# Shaping a nanobody against a DUF433 protein, swap by swap

The surface covered by this nanobody was a largely helical patch, with adjoining loops, on a DUF433 domain-containing protein from the Terrabacteria group. It mixed charged side chains with tyrosines and aliphatic residues, offering both salt bridges and nonpolar contact. All structures and outcomes here were computed rather than measured, with each design assessed from its predicted complex.

Target sequence: MQLVSREYIEISSNVRSGKPRIAGTRIAVEDVAVMHLKLGYSLVEIAGKYDLSLASVYAAMAYYFDHRDEIDSRTAEEDKLVEGLKQNHPSHLQEKIRRLRNE

Starting nanobody: EVQLLESGGGEVQPGGSLRLSCAASGFTFSDNSISWYRQAPGKQREWVSTISYRGRTYYAESVKGRFTISRDNAKNTLYLQMSSLRAEDTAVYYCAKANFRLTDDGITPFDYWGQGTLVTVKP

A model of the two together, with the target as the first chain:
């Protein structure tokens, strides 16, 4: 019996600060997780938006669930830092788009 | 400036067909994934289909086998061929250009939207 693996996820210290990402892209595992779990995008929809194979997107979610505690902790710390920076430089365009979509 | 203009909506009987178009300008159309979304009265917006910049097609389960997305990069136009239409397909259909801001801290999706075109499938 030969162990078979597929390498859909890679880590490079000089890409996305070493975050796990879909191989050959700058799309991190946590980006897929945020889009799917927090923003409500379906996995097929994410694959289409970024021209990804469905296998890559499912692999990102599998990796996320295998490393959930680590990824969620790092994301929460980065959200706090980004939120502090945004208080000085708010995104007016994103806010206007959000309001229009809610109407 | 990004502009998306949908057309081709109208009234149709159940089982009928319609072809929607989305004329795009203000960006390099061939470099971008483009999507169709729809919103029925009183409901949340629903993703319908996407065609990537490389031509891969993706469909929501509810429309797979009945709708066909396509693009003509020479005309900067996105299409949605709808067939076997049902009452549940009644909605305003929007063309959307997927976009996002990517930083080391994460991704913030935002899309550009057209004004929509109404499709009504009679009961």

Numbering runs sequentially along each chain, not by an antibody scheme. At the start, the binder's framework residues Tyr37 and Trp47 met the target around Val44 and Glu45. CDR2 gathered around target Asp51, while CDR3 reached target Leu39, Tyr41, Lys49 and Tyr50. Every swap was made in the binder, on the best design so far, which I call the reference.

## 1. Ile107Phe

Ile107, in CDR3, rested against target Tyr50. With phenylalanine there, the design outperformed the starting nanobody in silico and became the reference. The ring kept Tyr50 and also reached target Asp31 and Met35. That broader coverage probably outweighed the loss of a salt bridge between binder Arg56 and target Asp51.

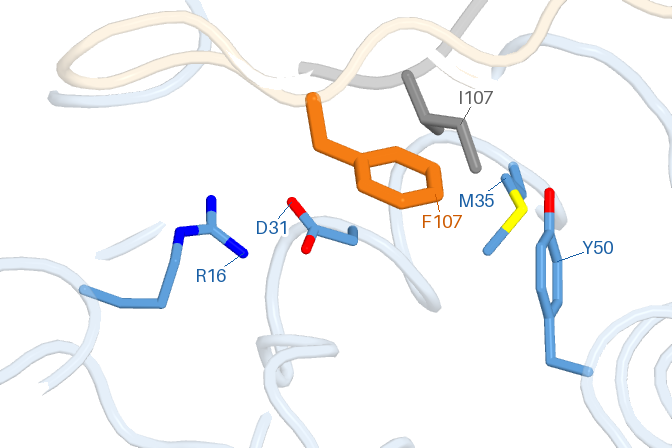
Ile107Phe, with the old side chain in gray, the new one in orange, and target Arg16, Asp31, Met35 and Tyr50 in blue. Throughout, dashed lines are the polar contacts of just the one model drawn; some don't hold up in repeat predictions, and the text doesn't count them.

## 2. Pro109Ile

In the reference, CDR3 Pro109 sat against a hydrophobic group of target residues: Met35, Leu39 and Tyr41. The isoleucine design ranked far lower and could not be placed reliably on the target. Isoleucine is also nonpolar, so the loss may reflect proline's compact shape or its restraint of the backbone.

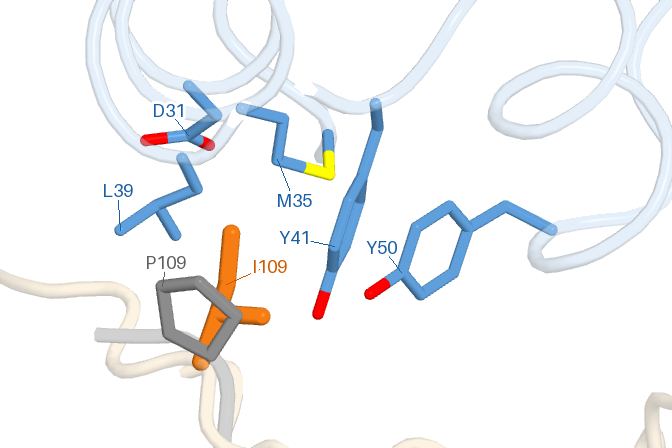
Pro109Ile beside target Met35, Leu39 and Tyr41.

## 3. Ala98Glu/Leu102Tyr

Both positions lay in CDR3, where Ala98 touched target Lys49 and Leu102 leaned on target Arg16 and Arg26. The pair made a much poorer predicted binder, with no dependable binding mode. Glutamate near a lysine looks attractive, but it needs more room than alanine, and tyrosine adds bulk too. Either swap could have been responsible.

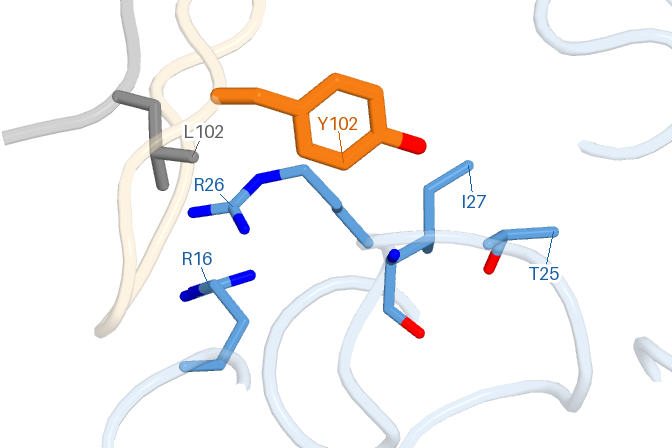
Leu102Tyr overlaid on the reference pose, near target Arg16, Thr25, Arg26 and Ile27.

## 4. Pro109Val

Valine replaced the proline that contacted target Met35, Leu39 and Tyr41. This design underperformed badly in silico, and its position on the target was uncertain. Valine is close to proline in size, which suggests that matching the nonpolar volume was not enough without the ring.

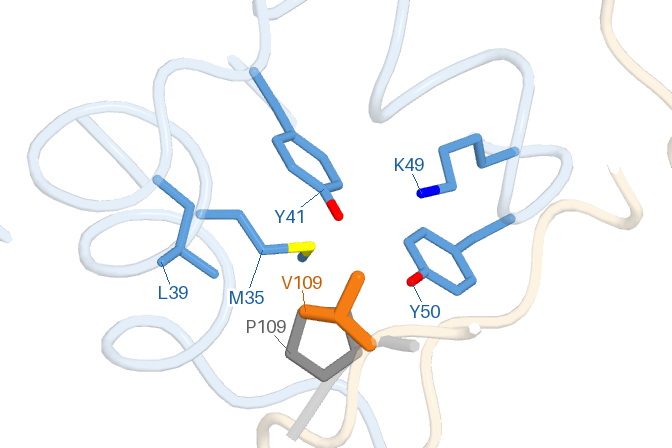
Pro109Val laid onto the reference pose, with target Met35, Leu39 and Tyr41.

## 5. Asn99Met

Asn99 in CDR3 only grazed target Tyr50. Changing it to methionine gave a design that ranked lower. Met99 found no lasting target contact, and although binder Tyr37 gained a hydrogen bond to target Lys49, binder Leu102 left target Arg16 and binder Phe107 left target Tyr50. The asparagine may have helped to position its loop neighbors.

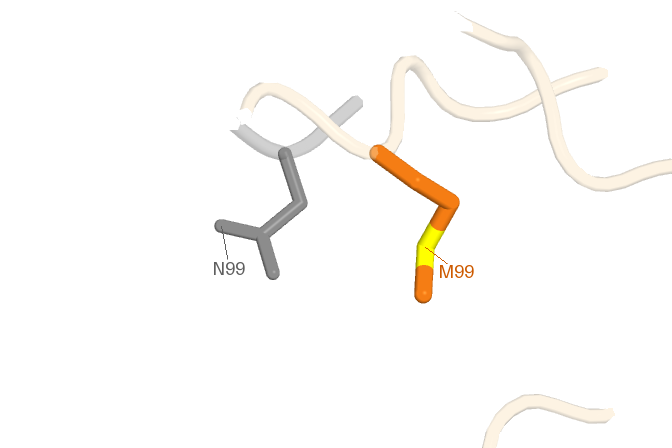
Asn99Met, with no target residue near enough to draw.

## 6. Ser33Gln

Ser33 in CDR1 lay against target Lys49 and hydrogen-bonded to the target backbone at Gly48 and Lys49. With glutamine, the nanobody was far less likely to bind, by the model, and no trustworthy complex emerged. A serine bonding to backbone implies a close approach, which probably left little room for a longer side chain.

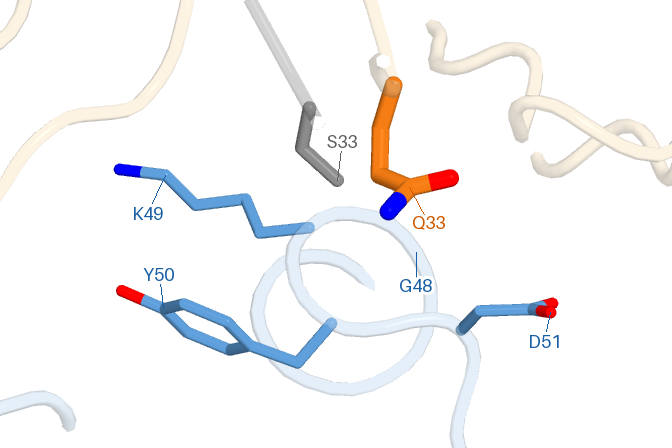
Ser33Gln next to target Gly48, Lys49, Tyr50 and Asp51.

## 7. Thr50Gln/Asp105Thr

Thr50 in CDR2 sat on target Gly48, while Asp105 in CDR3 just brushed target Lys19, Glu30 and Glu78. The double swap ranked far below the reference and gave no clear placement. Crowding at position 50 is plausible, since glycine lets a partner come very near the helix, but neither swap was tested alone.

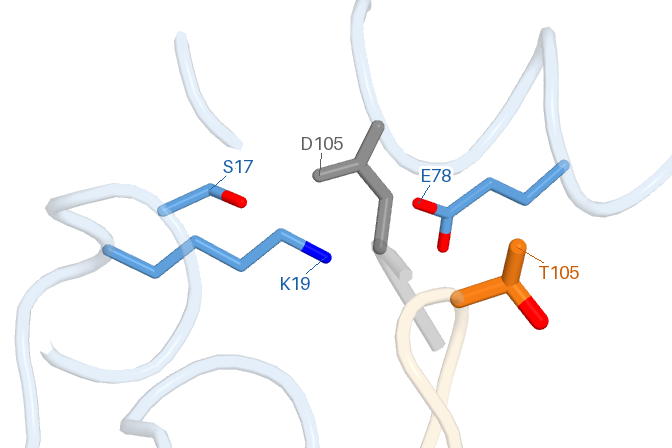
Asp105Thr near target Ser17, Lys19 and Glu78.

## 8. Pro109Leu

Here leucine took over from the proline facing target Met35, Leu39 and Tyr41. The result was a much poorer predicted binder whose pose was unresolved. Leucine lacks the beta branch of isoleucine and valine, so that branch alone could not explain the losses here. The missing proline ring was the likelier common cause.

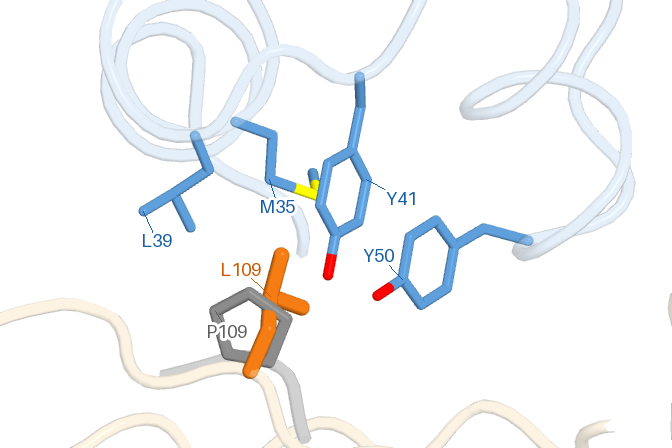
Pro109Leu superimposed on the reference pose, among target Met35, Leu39, Tyr41 and Tyr50.

## 9. Ser33Gln/Thr50Glu

Ser33 bonded to the target backbone at Gly48 and Lys49, and Thr50 touched the same glycine. Lengthening both made the design underperform heavily in silico, without a credible complex. Ser33Gln had done that alone, so the effect of Thr50Glu remained unknown.

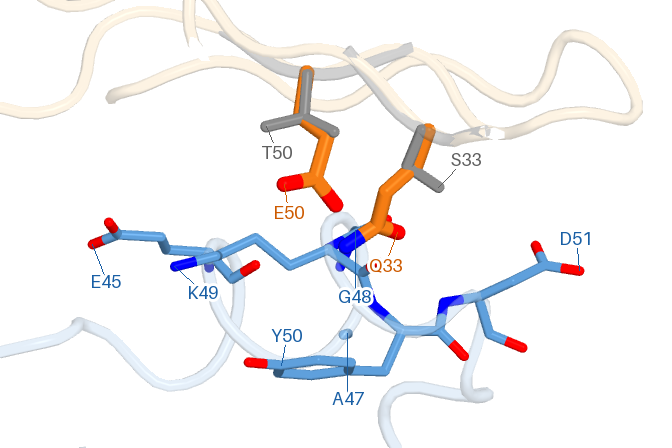
Ser33Gln/Thr50Glu overlaid on the reference pose, around target Gly48 and Lys49.

## 10. Phe107Leu

Phe107 spanned target Asp31, Met35 and Tyr50. Leucine in its place left the nanobody far less likely to bind, by the model, with no reliable contacts to inspect. The broad, flat ring seemed to supply something that a smaller hydrophobic side chain could not.

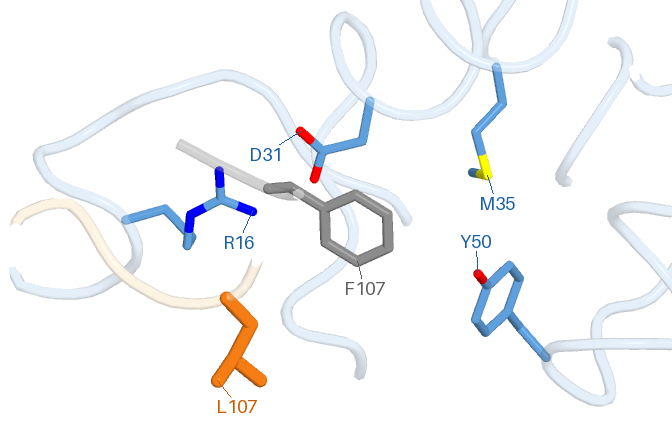
Phe107Leu laid onto the reference pose, with target Arg16, Asp31, Met35 and Tyr50.

## 11. Ala98Leu

The methyl group of Ala98 touched target Lys49. The leucine design ranked lower. Leu98 still met Lys49, but the nanobody shifted, parting its Leu102 from target Arg16 and its Pro109 from target Met35, while its Arg56 regained the salt bridge to target Asp51. The added bulk probably nudged CDR3 out of position.

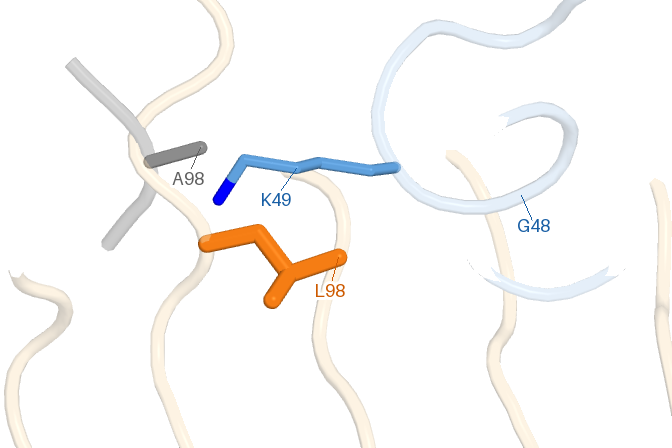
Ala98Leu beside target Gly48 and Lys49.

## 12. Leu102Arg/Phe107Gln

Leu102 lay along target Arg16 and Arg26, and Phe107 covered target Asp31, Met35 and Tyr50. Making both polar produced a poorer predicted binder. In a shifted pose, Arg102 only skimmed Arg26, Gln107 held no steady contact and binder Pro109 lost target Leu39, though binder Arg56 again paired with target Asp51. Charge repulsion at 102 and the missing ring at 107 may both have contributed.

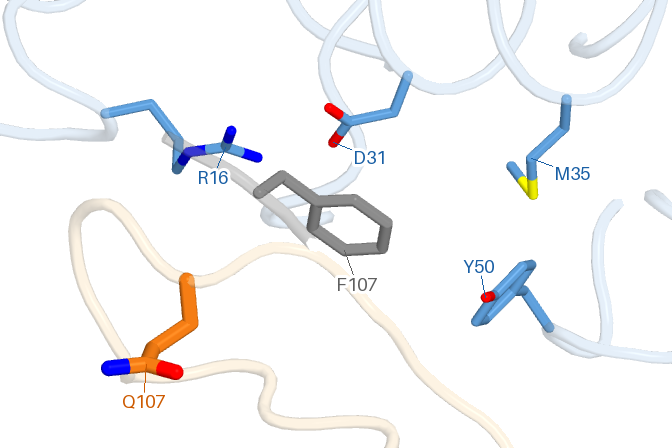
Phe107Gln with target Arg16, Asp31, Met35 and Tyr50.

## 13. Arg54Tyr/Pro109Tyr

Arg54 in CDR2 formed a salt bridge with target Asp51, and Pro109 nestled against target Met35, Leu39 and Tyr41. With two tyrosines, the design ranked far lower and had no convincing orientation. Losing the proline could have sufficed, judging by the single swaps there, so the salt bridge's value could not be separated out.

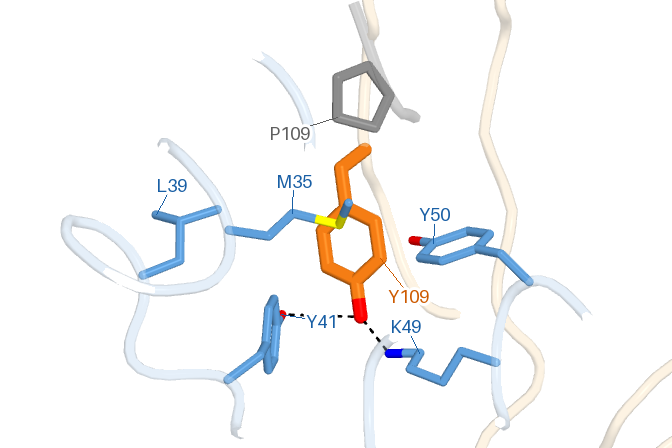
Pro109Tyr near target Met35, Leu39 and Tyr41.

## 14. Asp105His/Phe107Lys

Asp105 had faint contacts with target Lys19, Glu30 and Glu78, whereas Phe107 pressed on target Asp31, Met35 and Tyr50. This combination underperformed the reference in silico.

The pose moved, and His105 lightly touched target Glu78 and Val82. Lys107 made a salt bridge with Asp31 but also lay against the target's positively charged Arg16. Elsewhere, binder Tyr37 gained a hydrogen bond to target Lys49, and binder Arg56 a salt bridge to target Asp51. These polar gains apparently did not offset the lost aromatic contact and the nearby like charge.

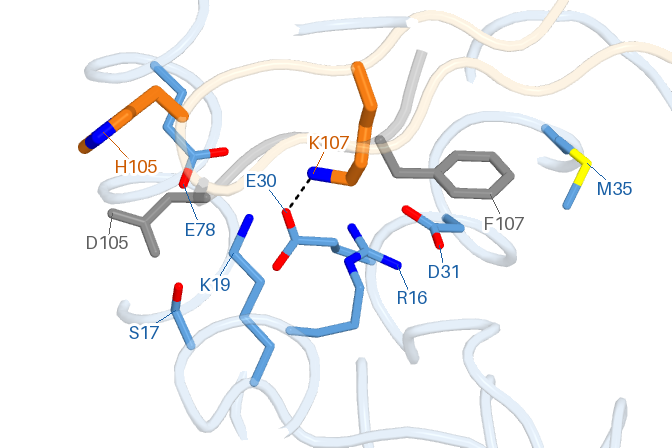
Asp105His/Phe107Lys among target Arg16, Lys19, Asp31 and Glu78.

## 15. Ala98Glu/Phe107Leu

Ala98 abutted target Lys49, and Phe107 lay across target Asp31, Met35 and Tyr50. By the model, the doubly swapped nanobody was much less likely to bind, and its placement was unclear. Phe107Leu alone had already caused a large loss, so this showed only that glutamate at 98 did not rescue it.

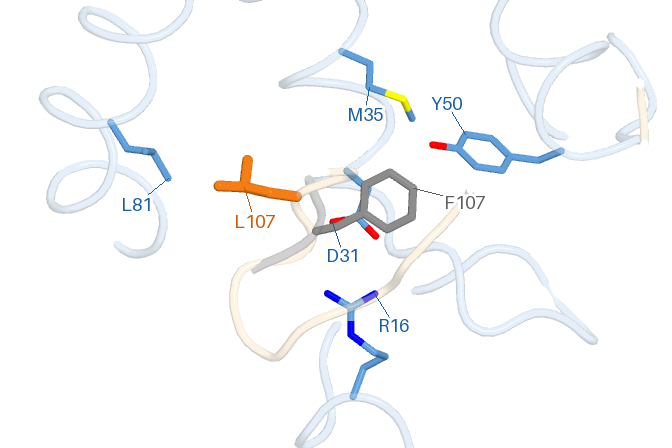
Phe107Leu beside target Arg16, Asp31, Met35, Tyr50 and Leu81.

## 16. Asp111Tyr

Asp111, near the end of CDR3, made a salt bridge with target Lys49. Tyrosine there gave a far poorer predicted binder, lacking a well-defined complex. The swap removed a countercharge and introduced a large ring near a lysine that several binder residues surrounded. Either effect could have mattered.

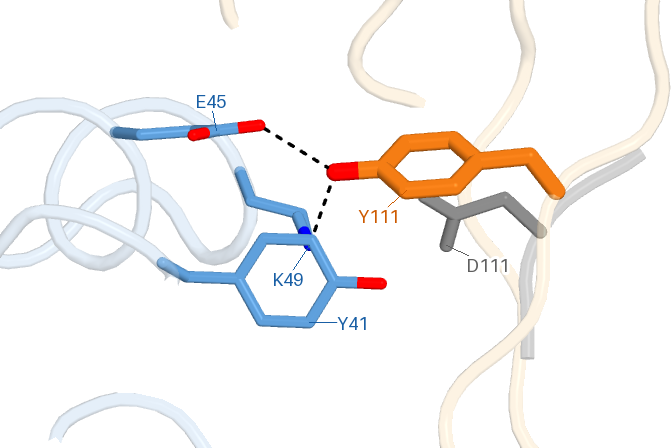
Asp111Tyr with target Tyr41, Glu45 and Lys49.

## 17. Phe107Met

Methionine replaced the ring that contacted target Asp31, Met35 and Tyr50. The design ranked far lower, and no binding geometry could be trusted. As with leucine, hydrophobic character was insufficient, pointing again to the shape and rigidity of phenylalanine.

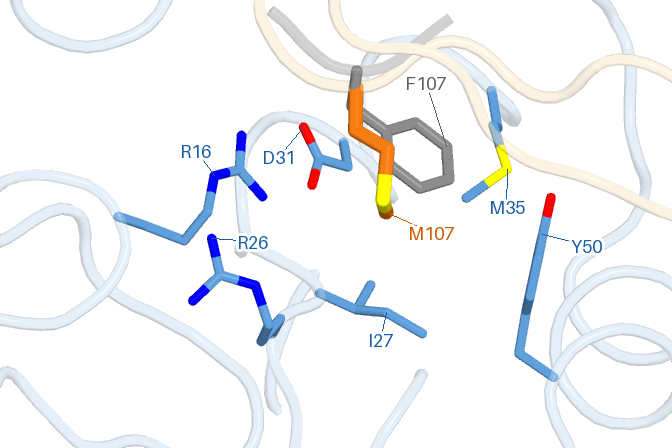
Phe107Met superimposed on the reference pose, near target Arg16, Asp31, Met35 and Tyr50.

## 18. Thr57Ile/Arg101Tyr

Neither Thr57 in CDR2 nor Arg101 in CDR3 had a persistent contact with the target. Swapped together, they outperformed the reference in silico by a wide margin, and both were carried forward alongside Phe107.

Ile57 and Tyr101 made no steady target contact either. However, binder Arg56 now lay against target Asp51 and Leu52 and recovered its salt bridge with Asp51. That bridge had also returned in lower-ranked designs, so it was unlikely to be the whole explanation. Ile57 may have steadied CDR2, or removing a positive charge may have suited a loop near the target's arginines. The two swaps were never separated.

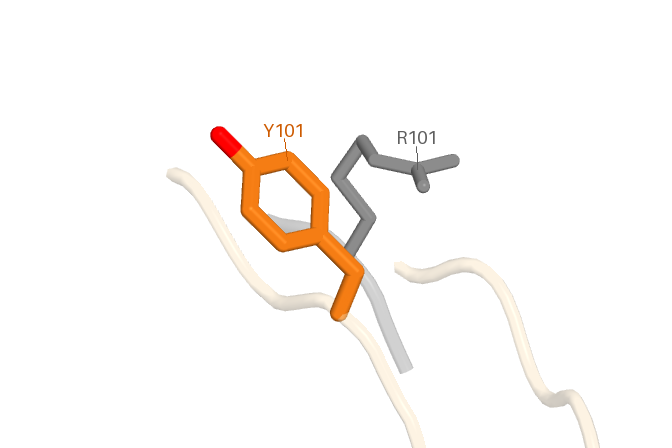
Arg101Tyr, with no target residue close enough to show.

## 19. Phe100Leu

Phe100 in CDR3 leaned on target Tyr50. With leucine, the design ranked below the new reference. Leu100 still reached Tyr50, but binder Leu102 lost target Arg16 and binder Pro109 lost target Tyr41. The larger ring probably helped to brace the loop as well as touching the target.

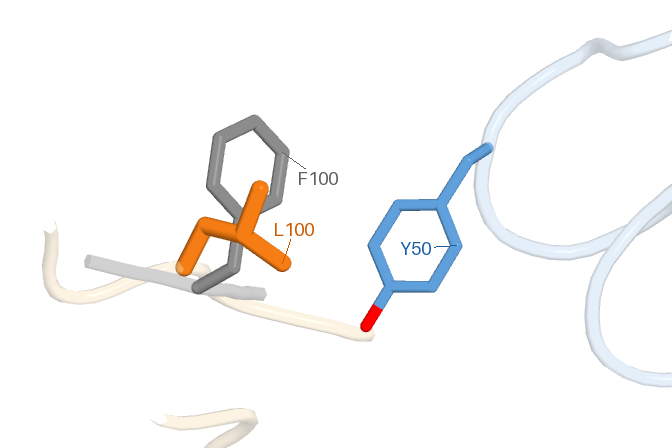
Phe100Leu beside target Tyr50, with the old binder laid onto the new pose.

## The resulting design and what the predictions favor

The best design overall was design 18, carrying Thr57Ile/Arg101Tyr/Ile107Phe. It ranked far higher than the starting nanobody, although its interface was predicted with only moderate confidence.

Final sequence: EVQLLESGGGEVQPGGSLRLSCAASGFTFSDNSISWYRQAPGKQREWVSTISYRGRIYYAESVKGRFTISRDNAKNTLYLQMSSLRAEDTAVYYCAKANFYLTDDGFTPFDYWGQGTLVTVKP

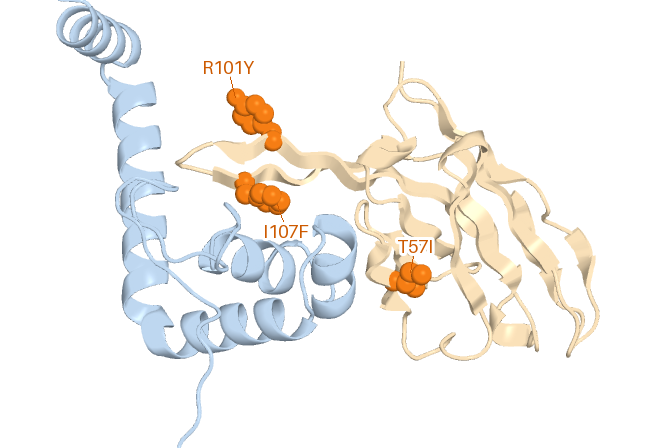
The whole final complex, with the target in pale blue, the binder in pale orange and the side chains changed from the start as orange spheres.

In CDR3, the predictions favor a specific nonpolar shape: phenylalanine at 107 over target Asp31, Met35 and Tyr50, proline at 109 against target Met35, Leu39 and Tyr41, and phenylalanine at 100 on target Tyr50. Every aliphatic alternative tried at these positions ranked lower. In the final model, binder residues 102 to 105 also engaged target Arg16, Lys19 and Arg26, including a salt bridge from binder Asp104 to Arg26.

Around target Gly48 and Lys49, they favor small binder side chains, serine at 33 and alanine at 98, with aspartate at 111 as the lysine's countercharge. Binder Thr50 may belong in this group, though it was only changed in pairs.

Binder Tyr37, Trp47 and Tyr58 covered the target helix around Val44 and Glu45, while binder Ser52, Tyr53, Arg54 and Arg56 enclosed target Asp51. These aromatic and polar contacts look well matched, but no single swap tested them.

The predictions argue against adding bulk where the chains approach closely, replacing the rings at binder positions 100, 107 and 109, or treating an extra salt bridge as a sure gain. Binder positions with little direct contact also deserve attention, since the models favor keeping Asn99 and carrying Ile57 and Tyr101 together.